Substitutions in a nanobody against a Chloroflexota response regulator

The target is a response regulator transcription factor from Chloroflexota, possibly a single domain of it.

Target sequence: MEIRLLFATPDPESLDLLHSLLASALELTPLQITPAHAGTRGQLMKRVKERCDDVVVLDWNMAQAGTPALIQELLTENMELRIVCLLPYHYRQYRTQVWQAGACSSIPKEHMEQEWFSSILCVMHRAMQREARIRAHYTGAPSPKSDEPLCCAPPSTTEPAT

Starting nanobody, numbered sequentially along the chain: QVQLQESGGGLVQAGGSLRLSCAASGSGFRLLIMGWYRQAPGKEREFVAAISWNGLSNYRDSVKGRFTISRDNAKNTVYLQMNSLKPEDTAVYYCAALIGGGDSLLLYWGQGTQVTVSS

In silico complex, binder last:
Amino acid sequence: MEIRLLFATPDPESLDLLHSLLASALELTPLQITPAHAGTRGQLMKRVKERCDDVVVLDWNMAQAGTPALIQELLTENMELRIVCLLPYHYRQYRTQVWQAGACSSIPKEHMEQEWFSSILCVMHRAMQREARIRAHYTGAPSPKSDEPLCCAPPSTTEPAT
Amino acid sequence: QVQLQESGGGLVQAGGSLRLSCAASGSGFRLLIMGWYRQAPGKEREFVAAISWNGLSNYRDSVKGRFTISRDNAKNTVYLQMNSLKPEDTAVYYCAALIGGGDSLLLYWGQGTQVTVSS
Repeated sequence: MEIRLLFATPDPESLDLLHSLLASALELTPLQITPAHAGTRGQLMKRVKERCDDVVVLDWNMAQAGTPALIQELLTENMELRIVCLLPYHYRQYRTQVWQAGACSSIPKEHMEQEWFSSILCVMHRAMQREARIRAHYTGAPSPKSDEPLCCAPPSTTEPAT
Repeated sequence: QVQLQESGGGLVQAGGSLRLSCAASGSGFRLLIMGWYRQAPGKEREFVAAISWNGLSNYRDSVKGRFTISRDNAKNTVYLQMNSLKPEDTAVYYCAALIGGGDSLLLYWGQGTQVTVSS
């Protein structure tokens, strides 16, 4: 199953980091990812309206304190879109607002690591496969192939540091 | 668990009107966005309209001005008023709801209601 992944960030350094993390995650996980980029709100909204993407990694810097409202706009354009918010640690008090607006997840921008990014992609991949099967059941459409393995082992039952 | 129940579909002549309803049942959930998709035989499912609980709405371009989405928060119900119906609007209409339950976000689908527009 292919994931169309949009990096929505105005910051070239954040974009470079996201591409580096994606490359590292793909070495660990056999996912088919098609990356794209939107550097402005206009580019982002155009791609969402045209349904070009399945998952958006949304940088706080796209709208700053307006990020919860932007998430609502995106989801009203496309209810099937999955949004992961990059939320600077300094603004972590907005975590609840971002969740309430409809983000599937948020991660501290400064603490992004390969394992966390890979975990997010695995969770999104499993959710997309499950919803595609459910949707095909209701609509009679052919089910997407579900023979891809889960992209990560279940979390350890031991006491993890995280 | 949340269940979505659509109603209001049927057979109507071109130029006519129908009103679809979708009620969300269950407890302990918060509706973020509700909306409608449709699927004609042999075609992919397509977005029709959505409304957030804050009142933001959006429509597929081909239905703007003819269809109106509205909600009744007290009944956890969304409505799609479909006017000036065309044969091209013939499809199964599916209710969809984006729901926050506790700290999770889930997309729920209804069973579908048939709308048939005769020429």

Every structure and binding effect described here is a computational prediction, not a measurement.

1. A50F, in the binder's CDR2, is predicted to destabilize the complex severely. The small alanine rests against target T76 and M79, whereas the phenylalanine variant cannot be placed reliably on the target. The site probably has no room for a ring. The starting sequence remains the working design.

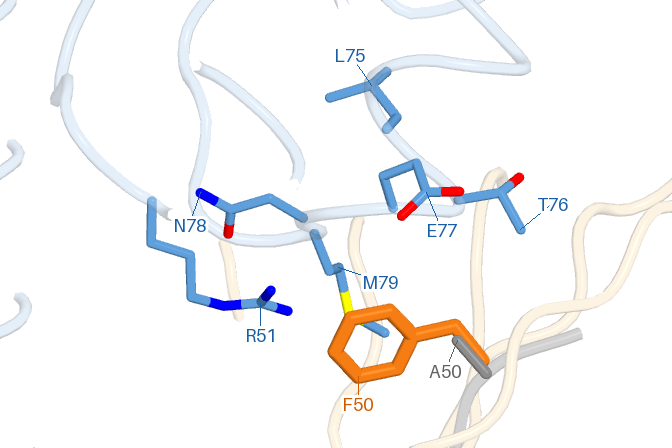
A50F beside target T76 and M79, with the old side chain gray, the new one orange and target residues blue. Each close-up shows one of several predicted models, with close polar atoms joined by dashes; the discussion ignores those that don't recur across predictions.

2. For G35I, in CDR1, the predicted effect is strongly negative. The glycine only grazes target M79, and no dependable binding geometry emerges with isoleucine. A branched side chain may crowd that methionine or disturb the nanobody's own packing. Glycine stays.

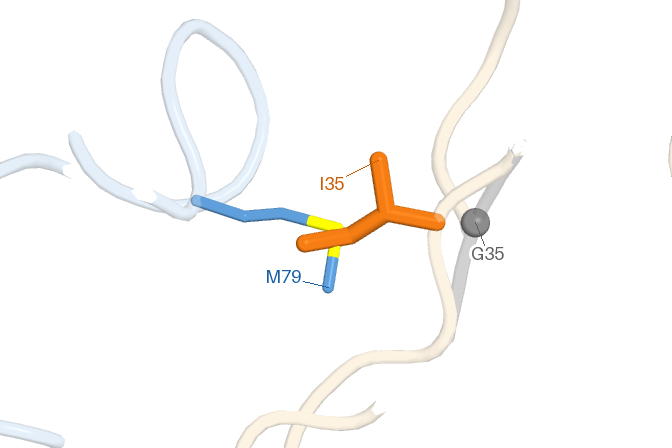
G35I near target M79, with the variant laid onto the earlier design's pose.

3. S52K in CDR2 and L105I in CDR3 together make predicted binding much weaker. Binder S52 lightly brushes target Q72 and T76, while L105 lies against target G102. The variant's position is uncertain, and the effect of a long charged side chain cannot be separated from that of altered branching. Neither substitution is kept.

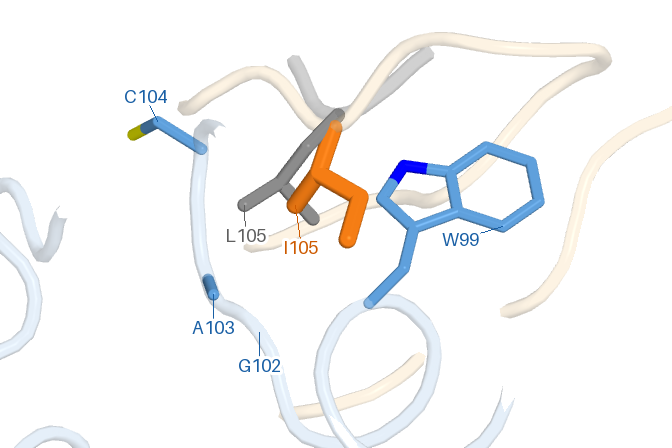
L105I with target W99, G102, A103 and C104.

4. S52F alone is expected to hurt badly. Serine sits at the edge of contact with target Q72 and T76, and replacing it with a ring leaves no trustworthy model of the complex. Limited space would explain this and would also fit the lysine result in step 3. The working design is unchanged.

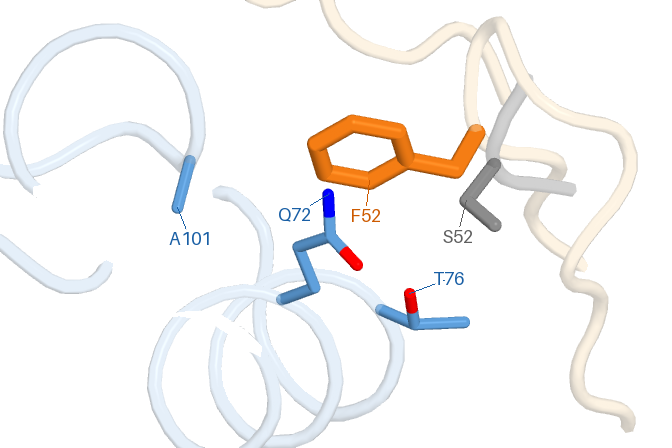
S52F with target Q72, T76 and A101.

5. L107P, in CDR3, is predicted to be harmful. The leucine lies against target M79 and E80, but the proline variant has no well-defined placement. Proline shortens the hydrophobic reach, removes a backbone NH and constrains the loop, any of which could matter. Leucine is retained.

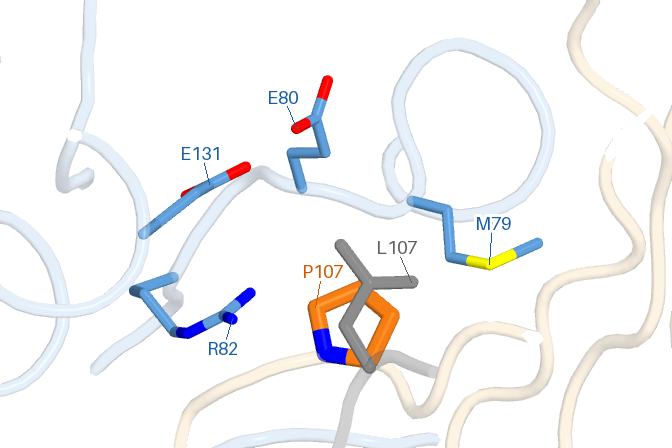
L107P with target M79, E80, R82 and E131.

6. Combining I33W in CDR1 with L107H in CDR3 has a strongly negative predicted effect. Both original residues touch target M79, with binder I33 also meeting target L75 and binder L107 meeting target E80. The variant cannot be positioned with confidence. Added bulk or polarity may spoil this largely hydrophobic patch, though the blame cannot be divided. Both substitutions are dropped.

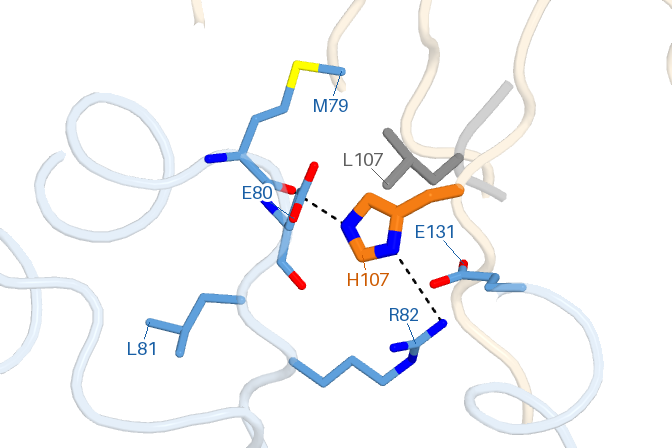
L107H with target M79, E80, L81, R82 and E131.

7. N58K, in CDR2, is predicted to stabilize the complex. Asparagine contacts target T76 and E77 and hydrogen-bonds to the latter. Lysine still touches both and reaches target E73 to form a salt bridge, while the backbone of binder L107 gains a hydrogen bond to target E131. Positive charge suits this acidic helix, although the gain need not come from charge. N58K enters the working design.

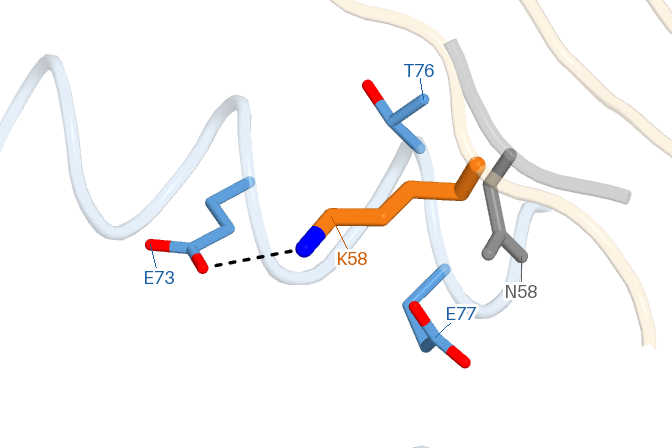
N58K with target E73, T76 and E77.

8. With N54S in CDR2 and G101S in CDR3, predicted binding is stronger. Binder N54 scarcely reaches target Q72, whereas serine hydrogen-bonds to it. Binder position 101 makes no lasting target contact before or after. The new bond is a plausible contributor, but an effect on CDR3 shape cannot be excluded. Both substitutions are carried forward.

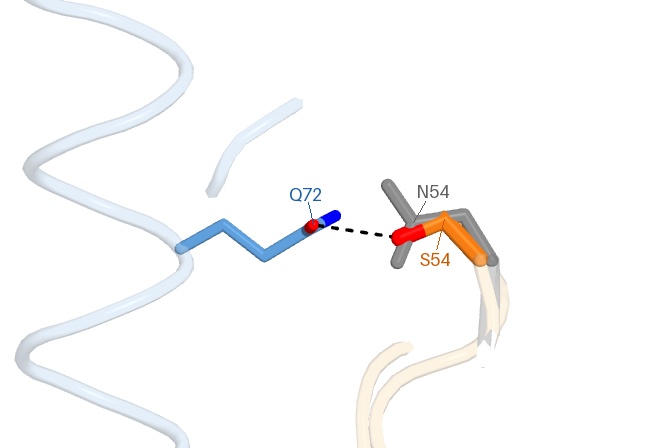
N54S with target Q72.

9. I33L in CDR1 and A97E in CDR3 are predicted to be very harmful as a pair. Binder I33 nestles against target L75, T76 and M79, and A97 just skims that methionine. No reliable arrangement is found for the variant. Burying an acid near this patch could be costly, but the reshaped side chain at 33 may also contribute. Neither is adopted.

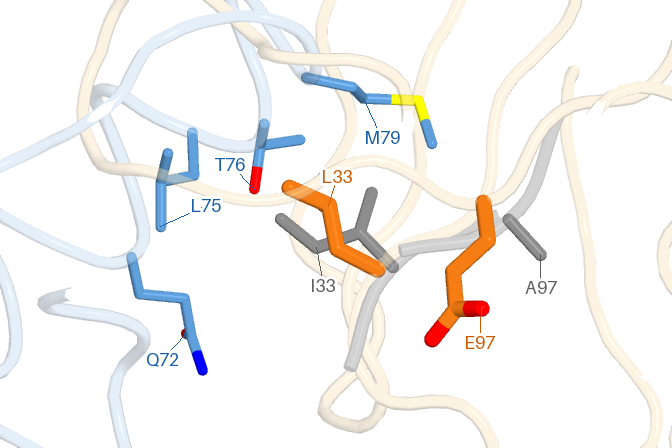
I33L and A97E near target L75, T76 and M79, with the variant laid onto the earlier design's pose.

10. K58S, in CDR2, leaves predicted binding about the same. Lysine by now forms salt bridges with target E73 and E77. Serine gives these up but still touches target T76 and E77, and hydrogen-bonds to the T76 backbone. Elsewhere, binder Y37 gains a hydrogen bond to target E80, and binder A50 loses contact with T76. The changes appear to balance, so charge at 58 seems dispensable. The working design keeps lysine.

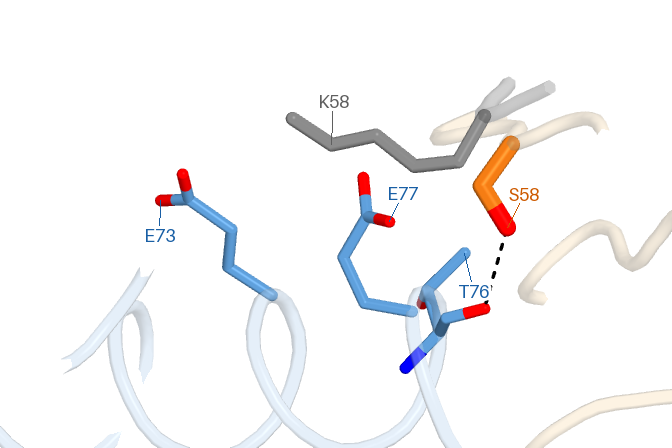
K58S with target E73, T76 and E77.

11. G35H in CDR1, together with the reversion S54N in CDR2, is predicted to destabilize the complex greatly. Beforehand, the glycine is in marginal contact with target M79 and the serine hydrogen-bonds to target Q72. Afterwards, the binding geometry is unresolved. Because earlier designs accommodate N54 and step 2 also disfavors bulk at 35, histidine is the likelier cause. Both substitutions are discarded.

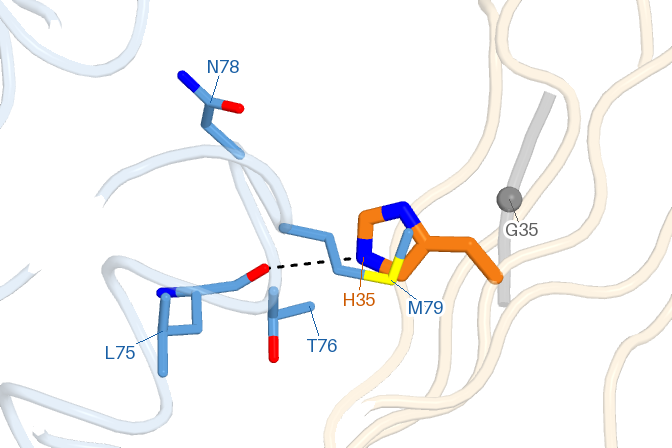
G35H with target L75, T76, N78 and M79.

12. S52A and K58G, both in CDR2, are expected to hurt. Binder S52 now rests on target Q72, which alanine hardly touches, and glycine forfeits the lysine's salt bridges with target E73 and E77. Salt bridges from binder R45 to target E80 and binder D61 to target K49 also vanish, as does the contact of binder L98 with target L75, although binder W109 gains contact with E80. Trimming both side chains may loosen the wider interface. The pair is not kept.

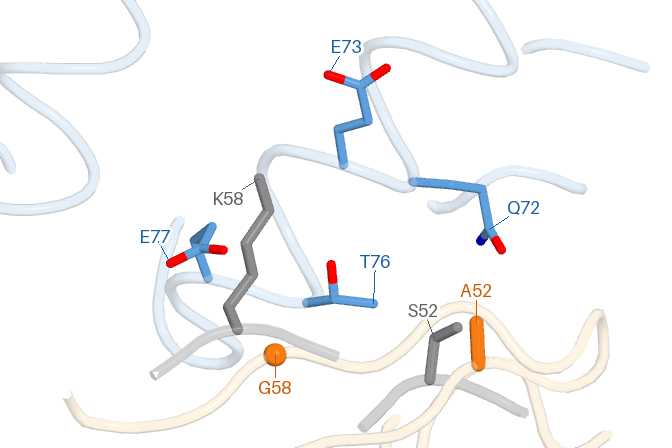
K58G and S52A with target Q72, E73, T76 and E77.

13. S54T in CDR2 with L106Y in CDR3 is predicted to be harmless, with no clear benefit. Threonine retains a hydroxyl and the hydrogen bond to target Q72. Tyrosine reaches target E148 and P149, where leucine has no persistent contact, and binder W109 comes against target E80. These added contacts bring no evident net gain, and the working design stays as it is.

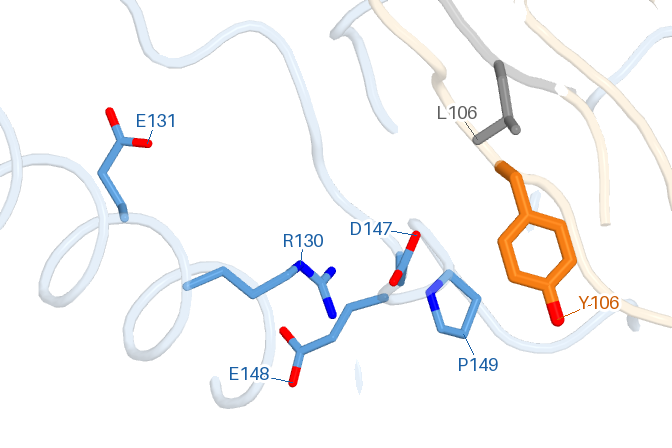
L106Y with target R130, E131, D147, E148 and P149.

14. For W53S in CDR2 and G100R in CDR3, the predicted effect is positive. Neither residue at binder position 53 steadily engages the target, nor does binder G100. Arginine, however, lies against target W99 and hydrogen-bonds to the backbone of target W99 and A103. Its reach and hydrogen-bond donors probably explain the gain, though W53S is not tested separately. Both are carried forward, despite the loss of the bond between binder S54 and target Q72.

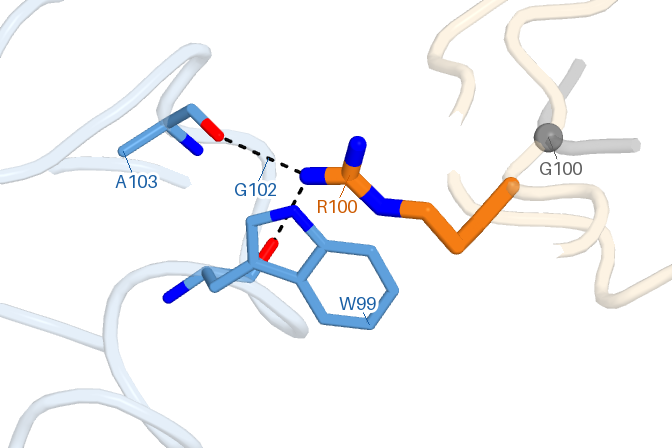
G100R with target W99, G102 and A103.

15. L98K, in CDR3, is predicted to be helpful. Leucine contacts target L75, whereas lysine hydrogen-bonds to the backbone of target M79 and L81 and forms a salt bridge with target E131. Hydrogen bonds also appear from binder Y37 to target E80 and from the binder L105 backbone to target R82, and binder L56 meets target T76. This network apparently outweighs any repulsion between the lysine and nearby R82. L98K joins the working design.

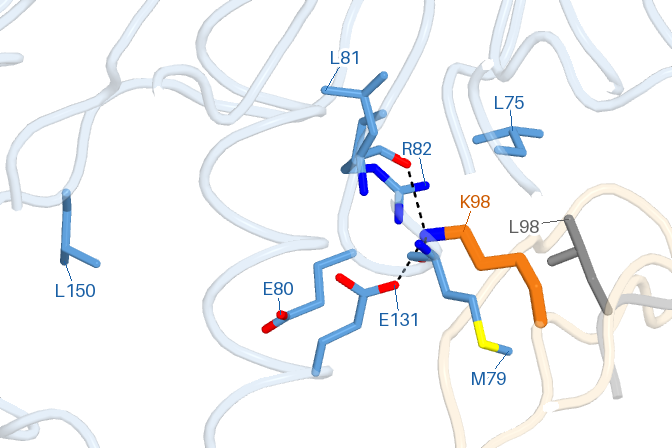
L98K with target L75, M79, L81, R82 and E131.

16. I33V, in CDR1, has an essentially neutral predicted effect. Valine preserves the isoleucine's contacts with target L75, T76 and M79, although binder A96 loses touch with M79. A slightly smaller side chain with the same branching seems sufficient here. The working design retains isoleucine.

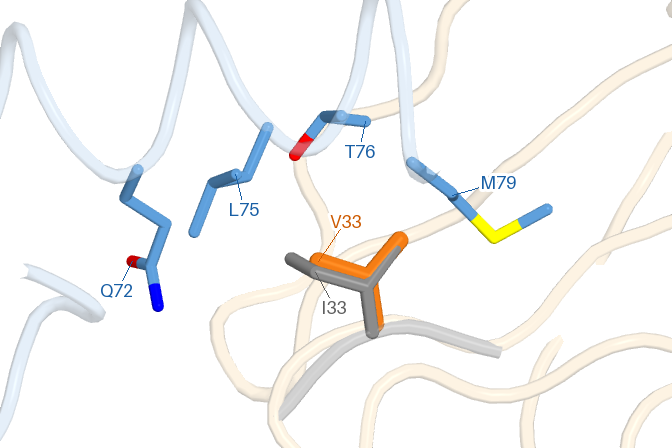
I33V with target Q72, L75, T76 and M79.

The best design overall comes from step 15 and carries W53S, N54S, N58K, L98K, G100R and G101S. Its predicted binding is much stronger than that of the starting nanobody, and its interface is modelled with confidence.

Final sequence: QVQLQESGGGLVQAGGSLRLSCAASGSGFRLLIMGWYRQAPGKEREFVAAISSSGLSKYRDSVKGRFTISRDNAKNTVYLQMNSLKPEDTAVYYCAAKIRSGDSLLLYWGQGTQVTVSS

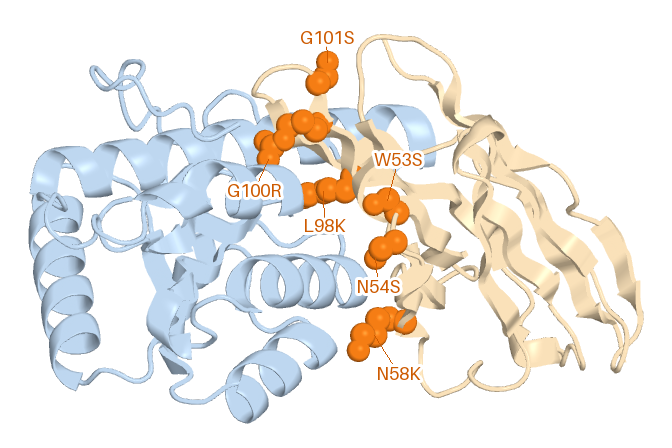
The whole final complex, with the target pale blue, the binder pale orange and side chains that differ from the start as orange spheres.

The predictions favor a close hydrophobic fit around target L75, T76 and M79, supplied by isoleucine or valine at binder position 33, alanine at 50 and leucine at 107. Beside this patch, they favor long, basic CDR3 side chains that reach the target's backbone: lysine at 98, which also pairs with target E131, and probably arginine at 100, against target W99. Facing the acidic target residues E73 and E77, lysine and serine serve about equally at binder position 58. The modelled interface also draws on the framework, with binder Y37 and R45 engaging target E80 and binder D61 pairing with target K49, although these positions are not varied.

The predictions disfavor bulky residues at binder positions 35, 50 and 52, and proline at 107. On the less certain evidence of paired substitutions, they also argue against tryptophan at 33, glutamate at 97, histidine at 107 and trimming 52 and 58 together.